Side-chain edits in a nanobody modelled against a Methanomicrobiales acylphosphatase

The surface covered by the binder comprised one face of a helix, a neighbouring β-strand and the start of the first strand of an acylphosphatase from Methanomicrobiales. The binder was a nanobody (VHH) of 115 residues. All structures and binding outcomes described here were computed, and none was measured in an assay.

Target sequence: MERITAIARGRVQGVGYRHFVETCARATGVHGYVKNLPDGSVEMVAESSPASLSDFIRYAHARDNPGIHVEQIDVSPGPATGEYRGFRVEW

Starting nanobody sequence: QVQLVESGGGLVQAGGSLRLSCAASGFTSGIYGMAWYRQAPGKEREWVAAISSSGGSIKYADSVKGRFTISRDNAKNTVYLQMNSLKPEDTAVYYCYVEDSDYYWGQGTQVTVSA

Folding the sequences together gives this model.
């Protein structure tokens, strides 16, 4: 089991992105959270297999969603803790 | 095709230094989040240090803080791990790892720290 922290930048707040990310997490089976940050970016934390994390990141670019524009996702691999039992939106 | 090639491992006495390099090639785009892991014989693989894809976030395991420094040269697509004040418990195979829209492990480089 591996873990990432990812920061999405672009037109990602106020456009349904956190809900979209939650859908991506359910489709790939990753656990963790997504939340808006004060600087206008969106933070995601995900734990799963490397393959599932790669799928999650790929879907999180939201390339087929016209209201969302992800300019960059800044990914940092980190130590998995196993602390998450599902995926949720935080505020 | 994507490759991660670690180098810089070797045998060093306790208190010594080594610098590991992870050269990435074959990526069709950009900048990736990269991390160093290590695995000692009979132990699970352990996260050591990471640098985010932008380079703006750097984190270390508590066991190496103050002794190891991760850095990146994006022009060379290479991440470095400067390892100072080495201890016998740092003995392991060190792997680099990339995670983004795909994932890759390097083949590993052996670090052996003798008393």
């Amino acid at each position: 089991m591996e873990r990432i922290t990812a920061i999405a930048r672009g037109r990602v707040q106020g456009v349904g992105y956190r809900h979209f990310v939650e859908t991506c997490a359910r489709a790939t089976g990753v656990h963790g959270y997504v939340k808006n940050l004060p600087d206008g970016s969106v933070e995601m934390v995900a734990e799963s297999s490397p393959a599932s994390l790669s799928d999650f990141i790929r879907y999180a670019h939201a390339r087929d969603n016209p209201g969302i524009h992800v300019e960059q996702i800044d990914v940092s691999p980190g130590p998995a803790t196993g602390e998450y039992r599902g995926f949720r939106v935080e505020w | 095709q994507v490759q991660l090639v670690e180098s810089g491992g070797g045998l060093v006495q306790a208190g010594g230094s080594l610098r590991l390099s992870c050269a990435a090639s074959g990526f069709t785009s950009g900048i990736y989040g990269m991390a160093w892991y290590r695995q000692a014989p009979g132990k699970e693989r352990e996260w050591v240090a990471a640098i985010s894809s932008s380079g703006g976030s750097i984190k270390y395991a508590d066991s190496v803080k103050g002794r190891f420094t991760i850095s990146r040269d994006n022009a060379k697509n290479t991440v470095y791990l400067q390892m100072n004040s080495l201890k016998p418990e740092d003995t392991a195979v060190y792997y680099c790892y990339v995670e983004d829209s795909d994932y890759y492990w390097g083949q590993g480089t052996q670090v052996t720290v003798s008393a």

Residues were numbered sequentially along each chain, without an antibody numbering scheme. All edits were in the binder. Each design was made from, and compared with, the best sequence up to that point, termed the parent sequence.

At the start, binder CDR2 lay along target Asp74 to Ser76, and CDR3 met the target helix between Pro50 and Arg58. Binder Ala35, Trp47, Ala50 and Tyr97 surrounded target Pro77, while framework Tyr37 hydrogen-bonded to target Glu2.

Y103T was predicted to bind far more weakly than the parent sequence. In CDR3, Tyr103 had packed against target Pro50 and Ala51, with its backbone hydrogen-bonded to target Ser54. The variant could not be placed reliably on the target. Threonine may have been too short to cover this end of the helix.

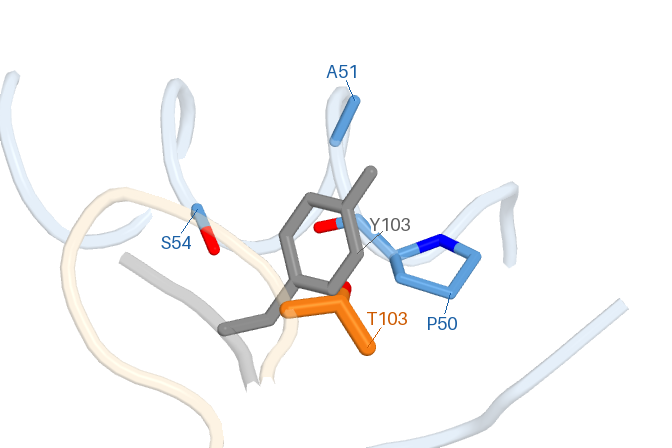
Y103T laid onto the parent pose near target Pro50, Ala51 and Ser54, with the old side chain in gray, the new one in orange and target residues in blue. Here and below, any dashes link polar atoms that lie close in one sampled model; the description keeps to bonds found in a majority of the models.

Together, G33A, Y97N and Y103R greatly weakened modelled binding. CDR1 Gly33 had grazed target Val75 and Pro77, while CDR3 Tyr97 and Tyr103 had rested on Pro77 and on Pro50 and Ala51, respectively. No dependable pose emerged. Losing aromatic rings that suit proline surfaces was a plausible cause, although the edits were not separated.

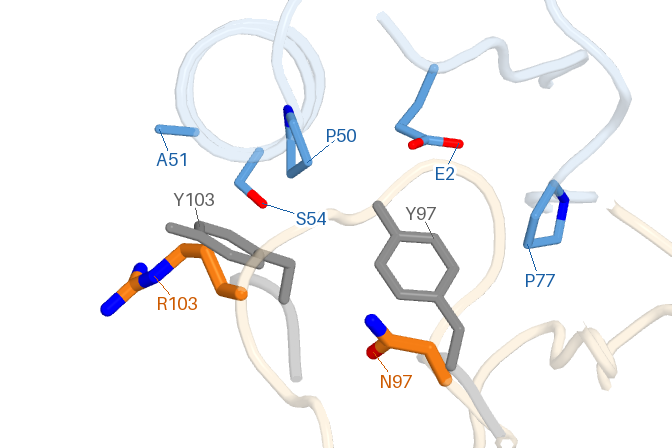
Y103R and Y97N laid onto the parent pose near target Pro50, Ala51 and Pro77.

For D100L, the prediction was a large deterioration in binding. CDR3 Asp100 had hydrogen-bonded to target Ser54 through its backbone, and the leucine variant had no well-defined position on the target. Leucine has the same backbone groups, so the contacts did not explain the loss.

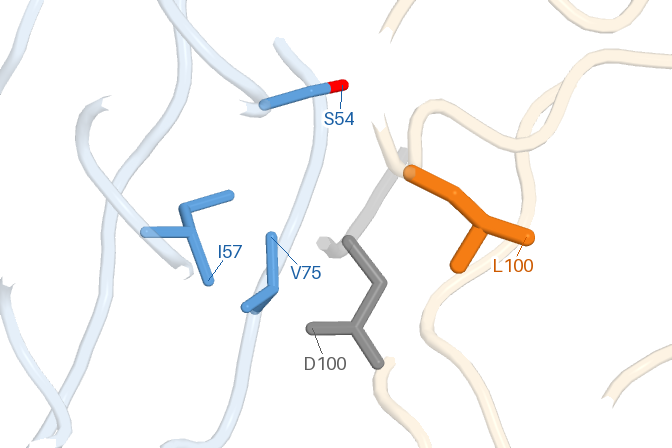
D100L laid onto the parent pose near target Ser54, Ile57 and Val75.

In silico, G33K sharply lowered affinity. Gly33 had only brushed target Val75 and Pro77, and its replacement left the complex uncertain. There may have been little room for a side chain here, particularly a long, charged one beside nonpolar residues.

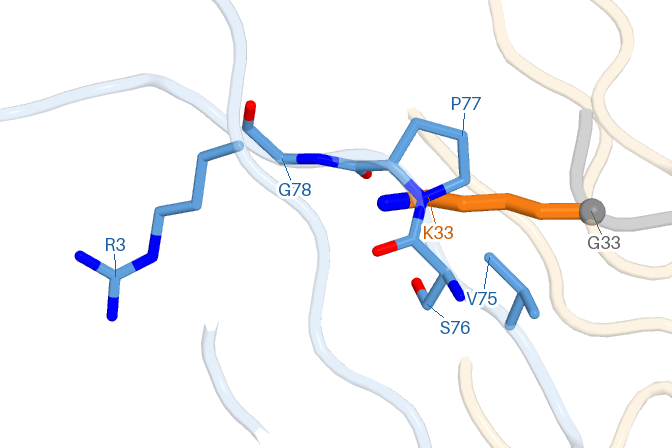
G33K laid onto the parent pose near target Val75, Ser76 and Pro77.

The combination of A35I, S52A and S53A gave a steep decline in predicted affinity. CDR1 Ala35 had packed on target Pro77. In CDR2, Ser52 had hydrogen-bonded to target Asp74 and packed on Ser76, and Ser53 had bonded to Asp74 and the Val75 backbone. No reliable arrangement was found. Loss of the hydroxyls, crowding at Pro77, or both could have been responsible.

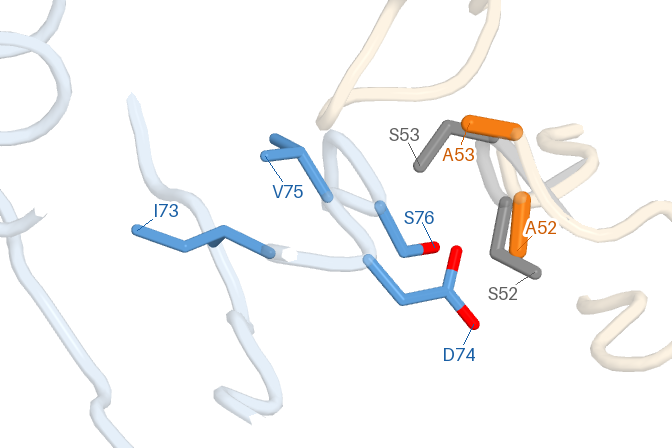
S53A and S52A laid onto the parent pose near target Asp74, Val75 and Ser76.

E99N weakened computed binding. CDR3 Glu99 had packed against target Ile4, Leu53 and Ile57 and hydrogen-bonded to target Ser54. The variant's placement was doubtful, but the shorter, polar asparagine probably offered too little nonpolar surface to this patch.

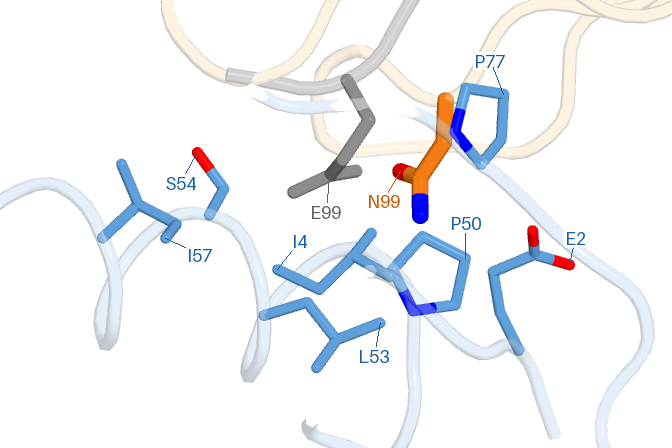
E99N with target Ile4, Leu53, Ser54 and Ile57.

With I51M, D100N and D102Y, binding was expected to deteriorate markedly. CDR2 Ile51 had lightly touched target Val75, and the backbones of both CDR3 aspartates had hydrogen-bonded to target Ser54. The model did not settle on a trustworthy complex, and no single edit could be held responsible.

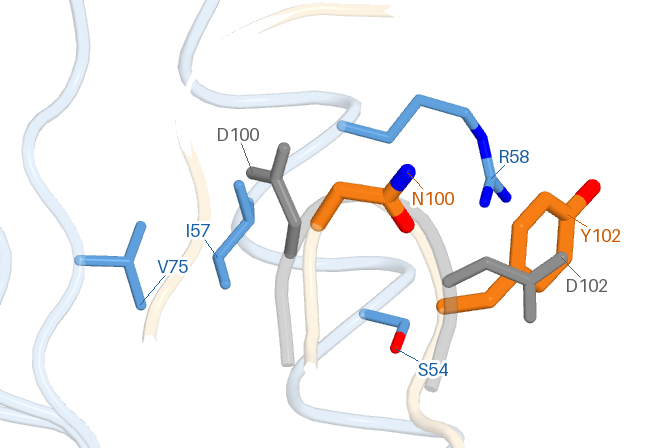
D100N and D102Y laid onto the parent pose near target Ser54, Ile57 and Arg58.

In silico, S53T raised affinity. Thr53 kept the backbone hydrogen bond to target Asp74 and the bonds to the Val75 backbone. It gave up the serine's side-chain bond to Asp74 and packed against that residue instead. The added methyl group probably improved the fit, and β-branched residues generally suit strand-like pairing. This design became the parent sequence.

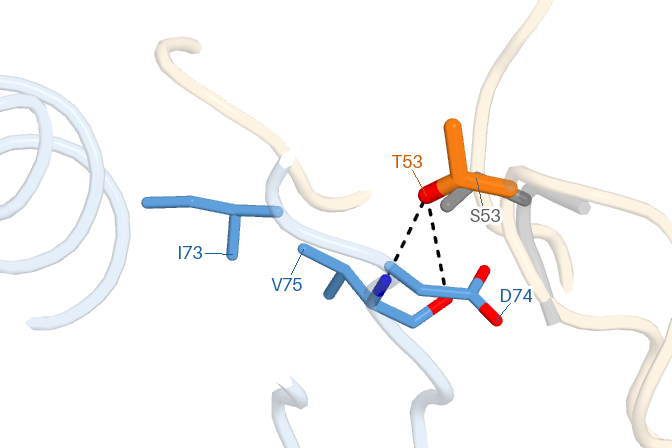
S53T with target Ile73, Asp74 and Val75.

The set T28S, S57A and E99I improved predicted affinity over the parent sequence. CDR1 position 28 made no persistent contact before or after, and CDR2 position 57 lost only a glancing contact with target Ser76. Ile99 kept the packing on target Ile4 and Leu53 and reached Pro77, but no longer packed on Ile57. Hydrogen bonds to target Ser54 from position 99 and from the backbones of binder Asp102 and Tyr103 disappeared. Replacing a charge with a hydrocarbon in a nonpolar patch was the likeliest benefit, although E99I was not tested alone. All three edits were carried forward.

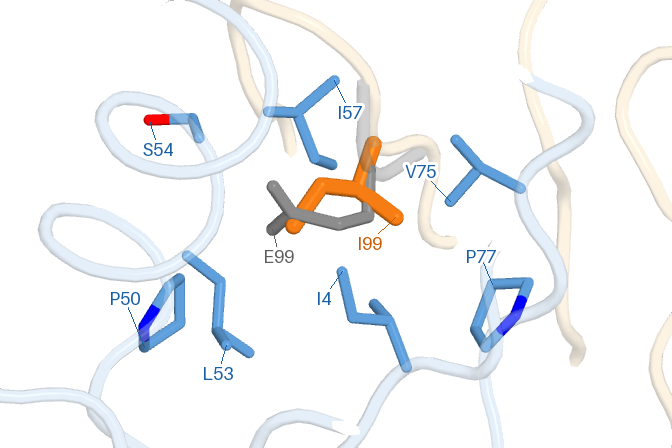
E99I with target Ile4, Leu53, Ile57 and Pro77.

S52G greatly weakened modelled binding. The serine's hydrogen bond to target Asp74 and packing on Ser76 gave way to faint contacts, and the binder shifted. Binder Tyr32 gained contacts with target Ser54 and Val75, but Tyr37 lost its bond to target Glu2, and Thr53 lost its packing on Asp74 and backbone pairing with Val75. Ser52 thus appeared to hold CDR2 in register with the strand.

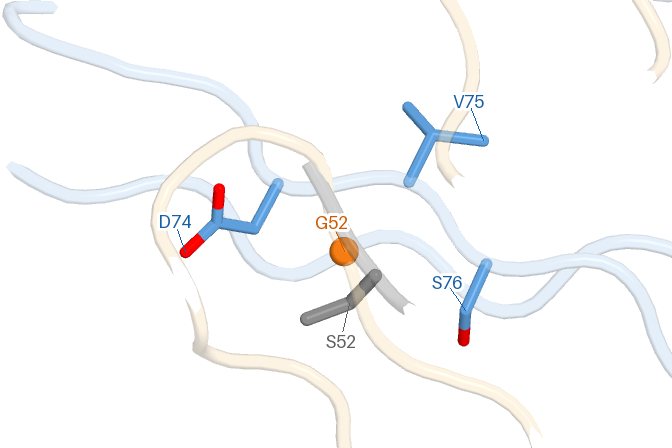
S52G with target Asp74, Val75 and Ser76.

For T53P, I99K and D102S together, the prediction was a severe loss of binding. Thr53 had paired with the target strand, Ile99 had packed on target Ile4, Leu53 and Pro77, and Asp102 had skimmed target Ser54. No credible pose was obtained. Proline lacks a backbone NH to donate, and lysine would bring a charge to the nonpolar patch, so either could have contributed.

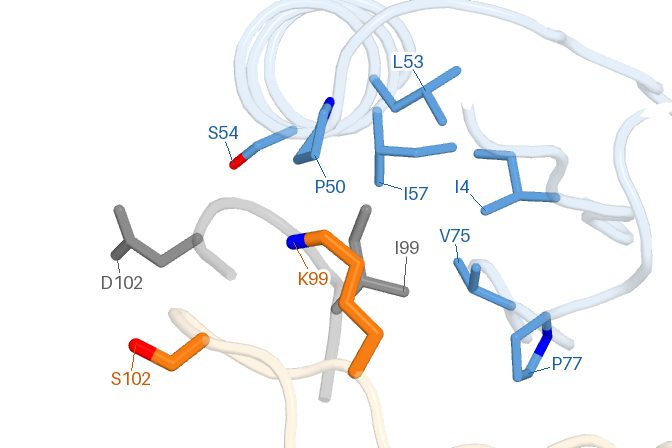
I99K and D102S with target Ile4, Leu53, Ser54 and Pro77.

In silico, D100M lowered affinity substantially. In this parent sequence, Asp100 only grazed target Ser54, Ile57, His61, Ile73 and Val75. Methionine retained light contact with Ser54 and Ile57, and binder Ile99 gained packing on that serine. These small changes did not account for the loss. Since the leucine and asparagine designs also fared badly, aspartate may have supported the CDR3 conformation.

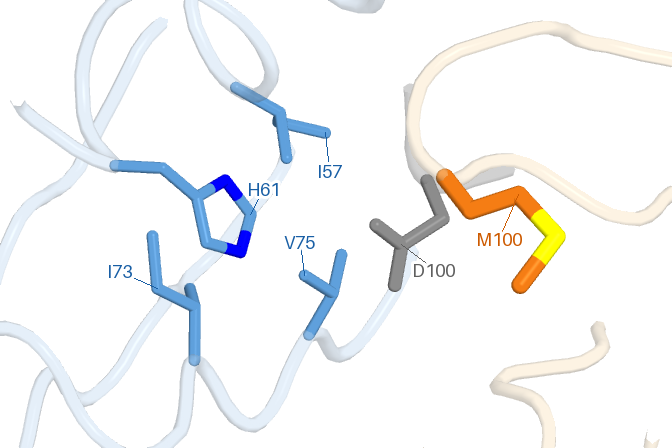
D100M with target Ile57, His61, Ile73 and Val75.

M34A gave an improvement in predicted affinity. This CDR1 position made only marginal contact with target Pro77 as either residue, but binder Ile99 gained packing on target Ser54. The effect was probably indirect: this side chain usually points into the nanobody core, and shortening it may have let the loops settle differently. The edit was carried forward.

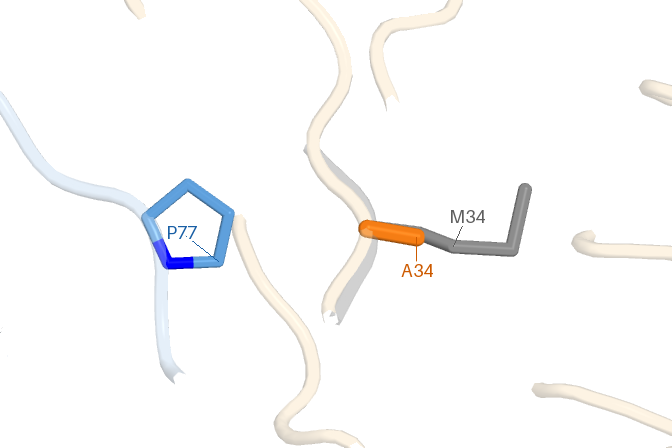
M34A with target Pro77.

Y103F strongly weakened computed binding. The ring moved from target Pro50 and Ala51 to Ile4, Pro50 and Leu53. Binder Tyr97 took over the hydrogen bond to target Glu2 from Tyr37, and the Ser101 backbone bonded to target Ser54. However, Trp47 lost its bond to the target Pro77 backbone, and Ser52 its packing on target Ser76. Without its hydroxyl, the ring may have been drawn toward the nonpolar patch, disturbing the interface. Together with Y103T, this suggested that both ring and hydroxyl mattered.

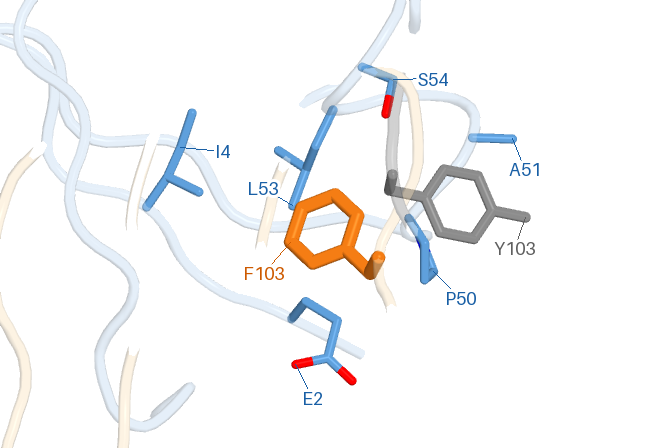
Y103F with target Ile4, Pro50, Ala51 and Leu53.

With I58T, predicted binding held about steady. Neither residue at this CDR2 position contacted the target consistently, which probably explained the tolerance, although binder Ser52 lost its packing on target Ser76. The parent sequence was retained.

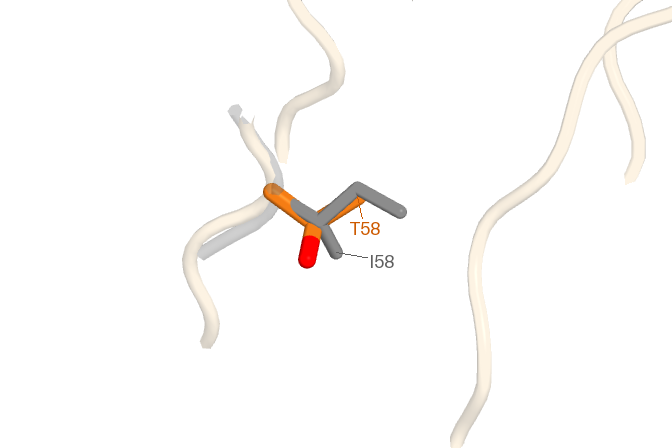
I58T, with no target residue close enough to be drawn.

In silico, I31P left affinity essentially unaltered. This CDR1 position had no lasting target contact before or after the edit, and the loop apparently accommodated proline. The edit was not adopted.

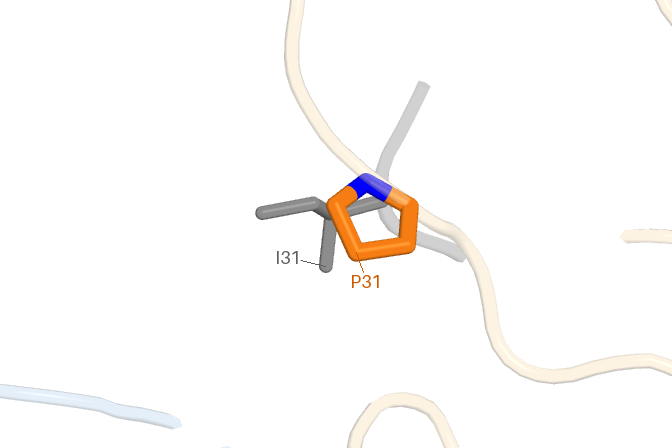
I31P, with no target residue close enough to be drawn.

S54T produced no clear departure from the parent sequence in predicted affinity. In CDR2, threonine preserved the serine's backbone and side-chain hydrogen bonds to target Asp74 and added packing on Gln72 and Asp74. The shared hydroxyl seemed to matter more than the added methyl group, and serine was kept.

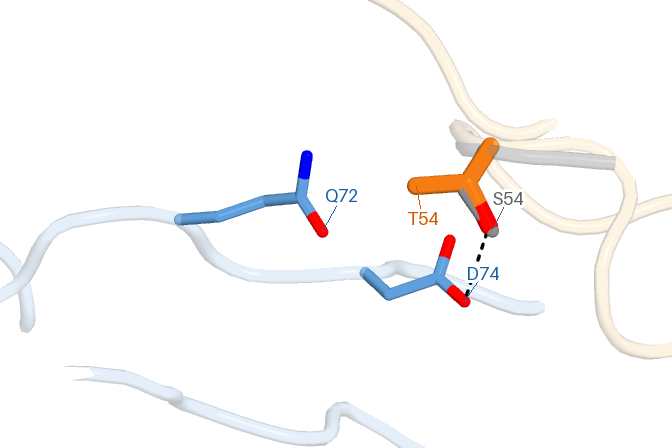
Binder S54T with target Gln72 and Asp74.

A50V weakened modelled binding. At the base of CDR2, Ala50 had packed on target Pro77. Valine also reached Ser76, but binder Trp47 lost its hydrogen bond to the Pro77 backbone. The bulkier side chain probably crowded the pocket around the proline, and the edit was discarded.

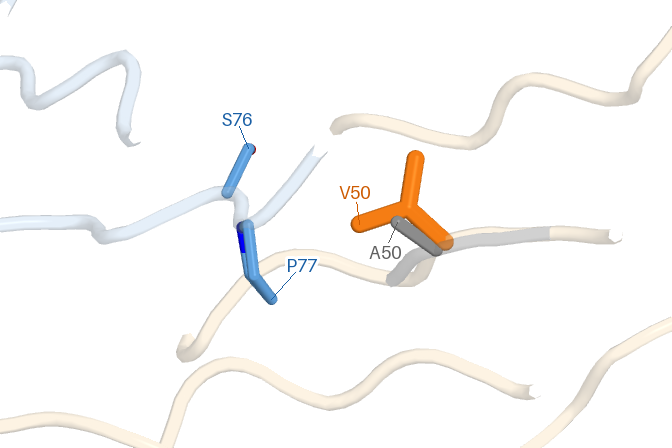
A50V with target Ser76 and Pro77.

The best design overall carried T28S, M34A, S53T, S57A and E99I. It was predicted to bind far better than the starting nanobody, and its interface was modelled with confidence.

Final nanobody sequence: QVQLVESGGGLVQAGGSLRLSCAASGFSSGIYGAAWYRQAPGKEREWVAAISTSGGAIKYADSVKGRFTISRDNAKNTVYLQMNSLKPEDTAVYYCYVIDSDYYWGQGTQVTVSA

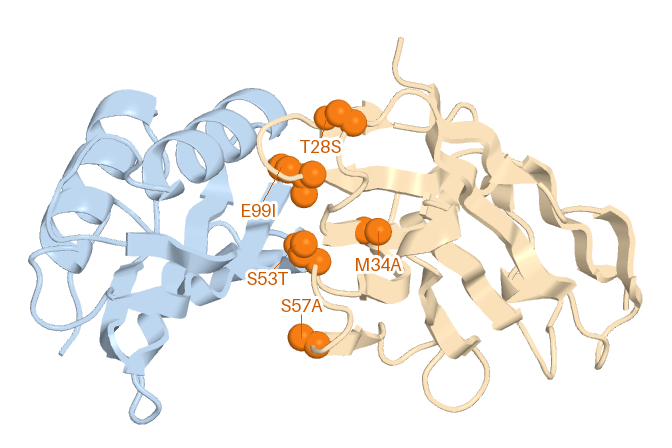
The whole final complex, with the target in pale blue, the binder in pale orange and side chains that differ from the start as orange spheres.

Along the target strand, the predictions favored small hydroxyl-bearing residues: binder Ser52 and either serine or threonine at 54 to hydrogen-bond with target Asp74, and Thr53 to pair with the Val75 backbone. Around target Pro77, they favored small binder residues (Gly33, Ala35 and Ala50) beside the rings of Trp47 and Tyr97, with the Tyr37 bond to target Glu2 intact. Alanine was preferred to methionine at binder position 34.

Toward the helix, the best design placed nonpolar Ile99 against target Ile4, Leu53, Ser54, Ile57 and Pro77, Tyr103 over Pro50 and Ala51, and Ser101 against Arg58. Binder Asp100 was favored despite its sparse contacts, whereas positions 31 and 58 tolerated the changes tried. The predictions argued against added bulk around target Pro77, loss of the hydroxyl at binder position 52 or 103, replacement of Asp100, and asparagine or probably lysine at 99. Additional contacts did not help when existing hydrogen bonds to the target strand were lost.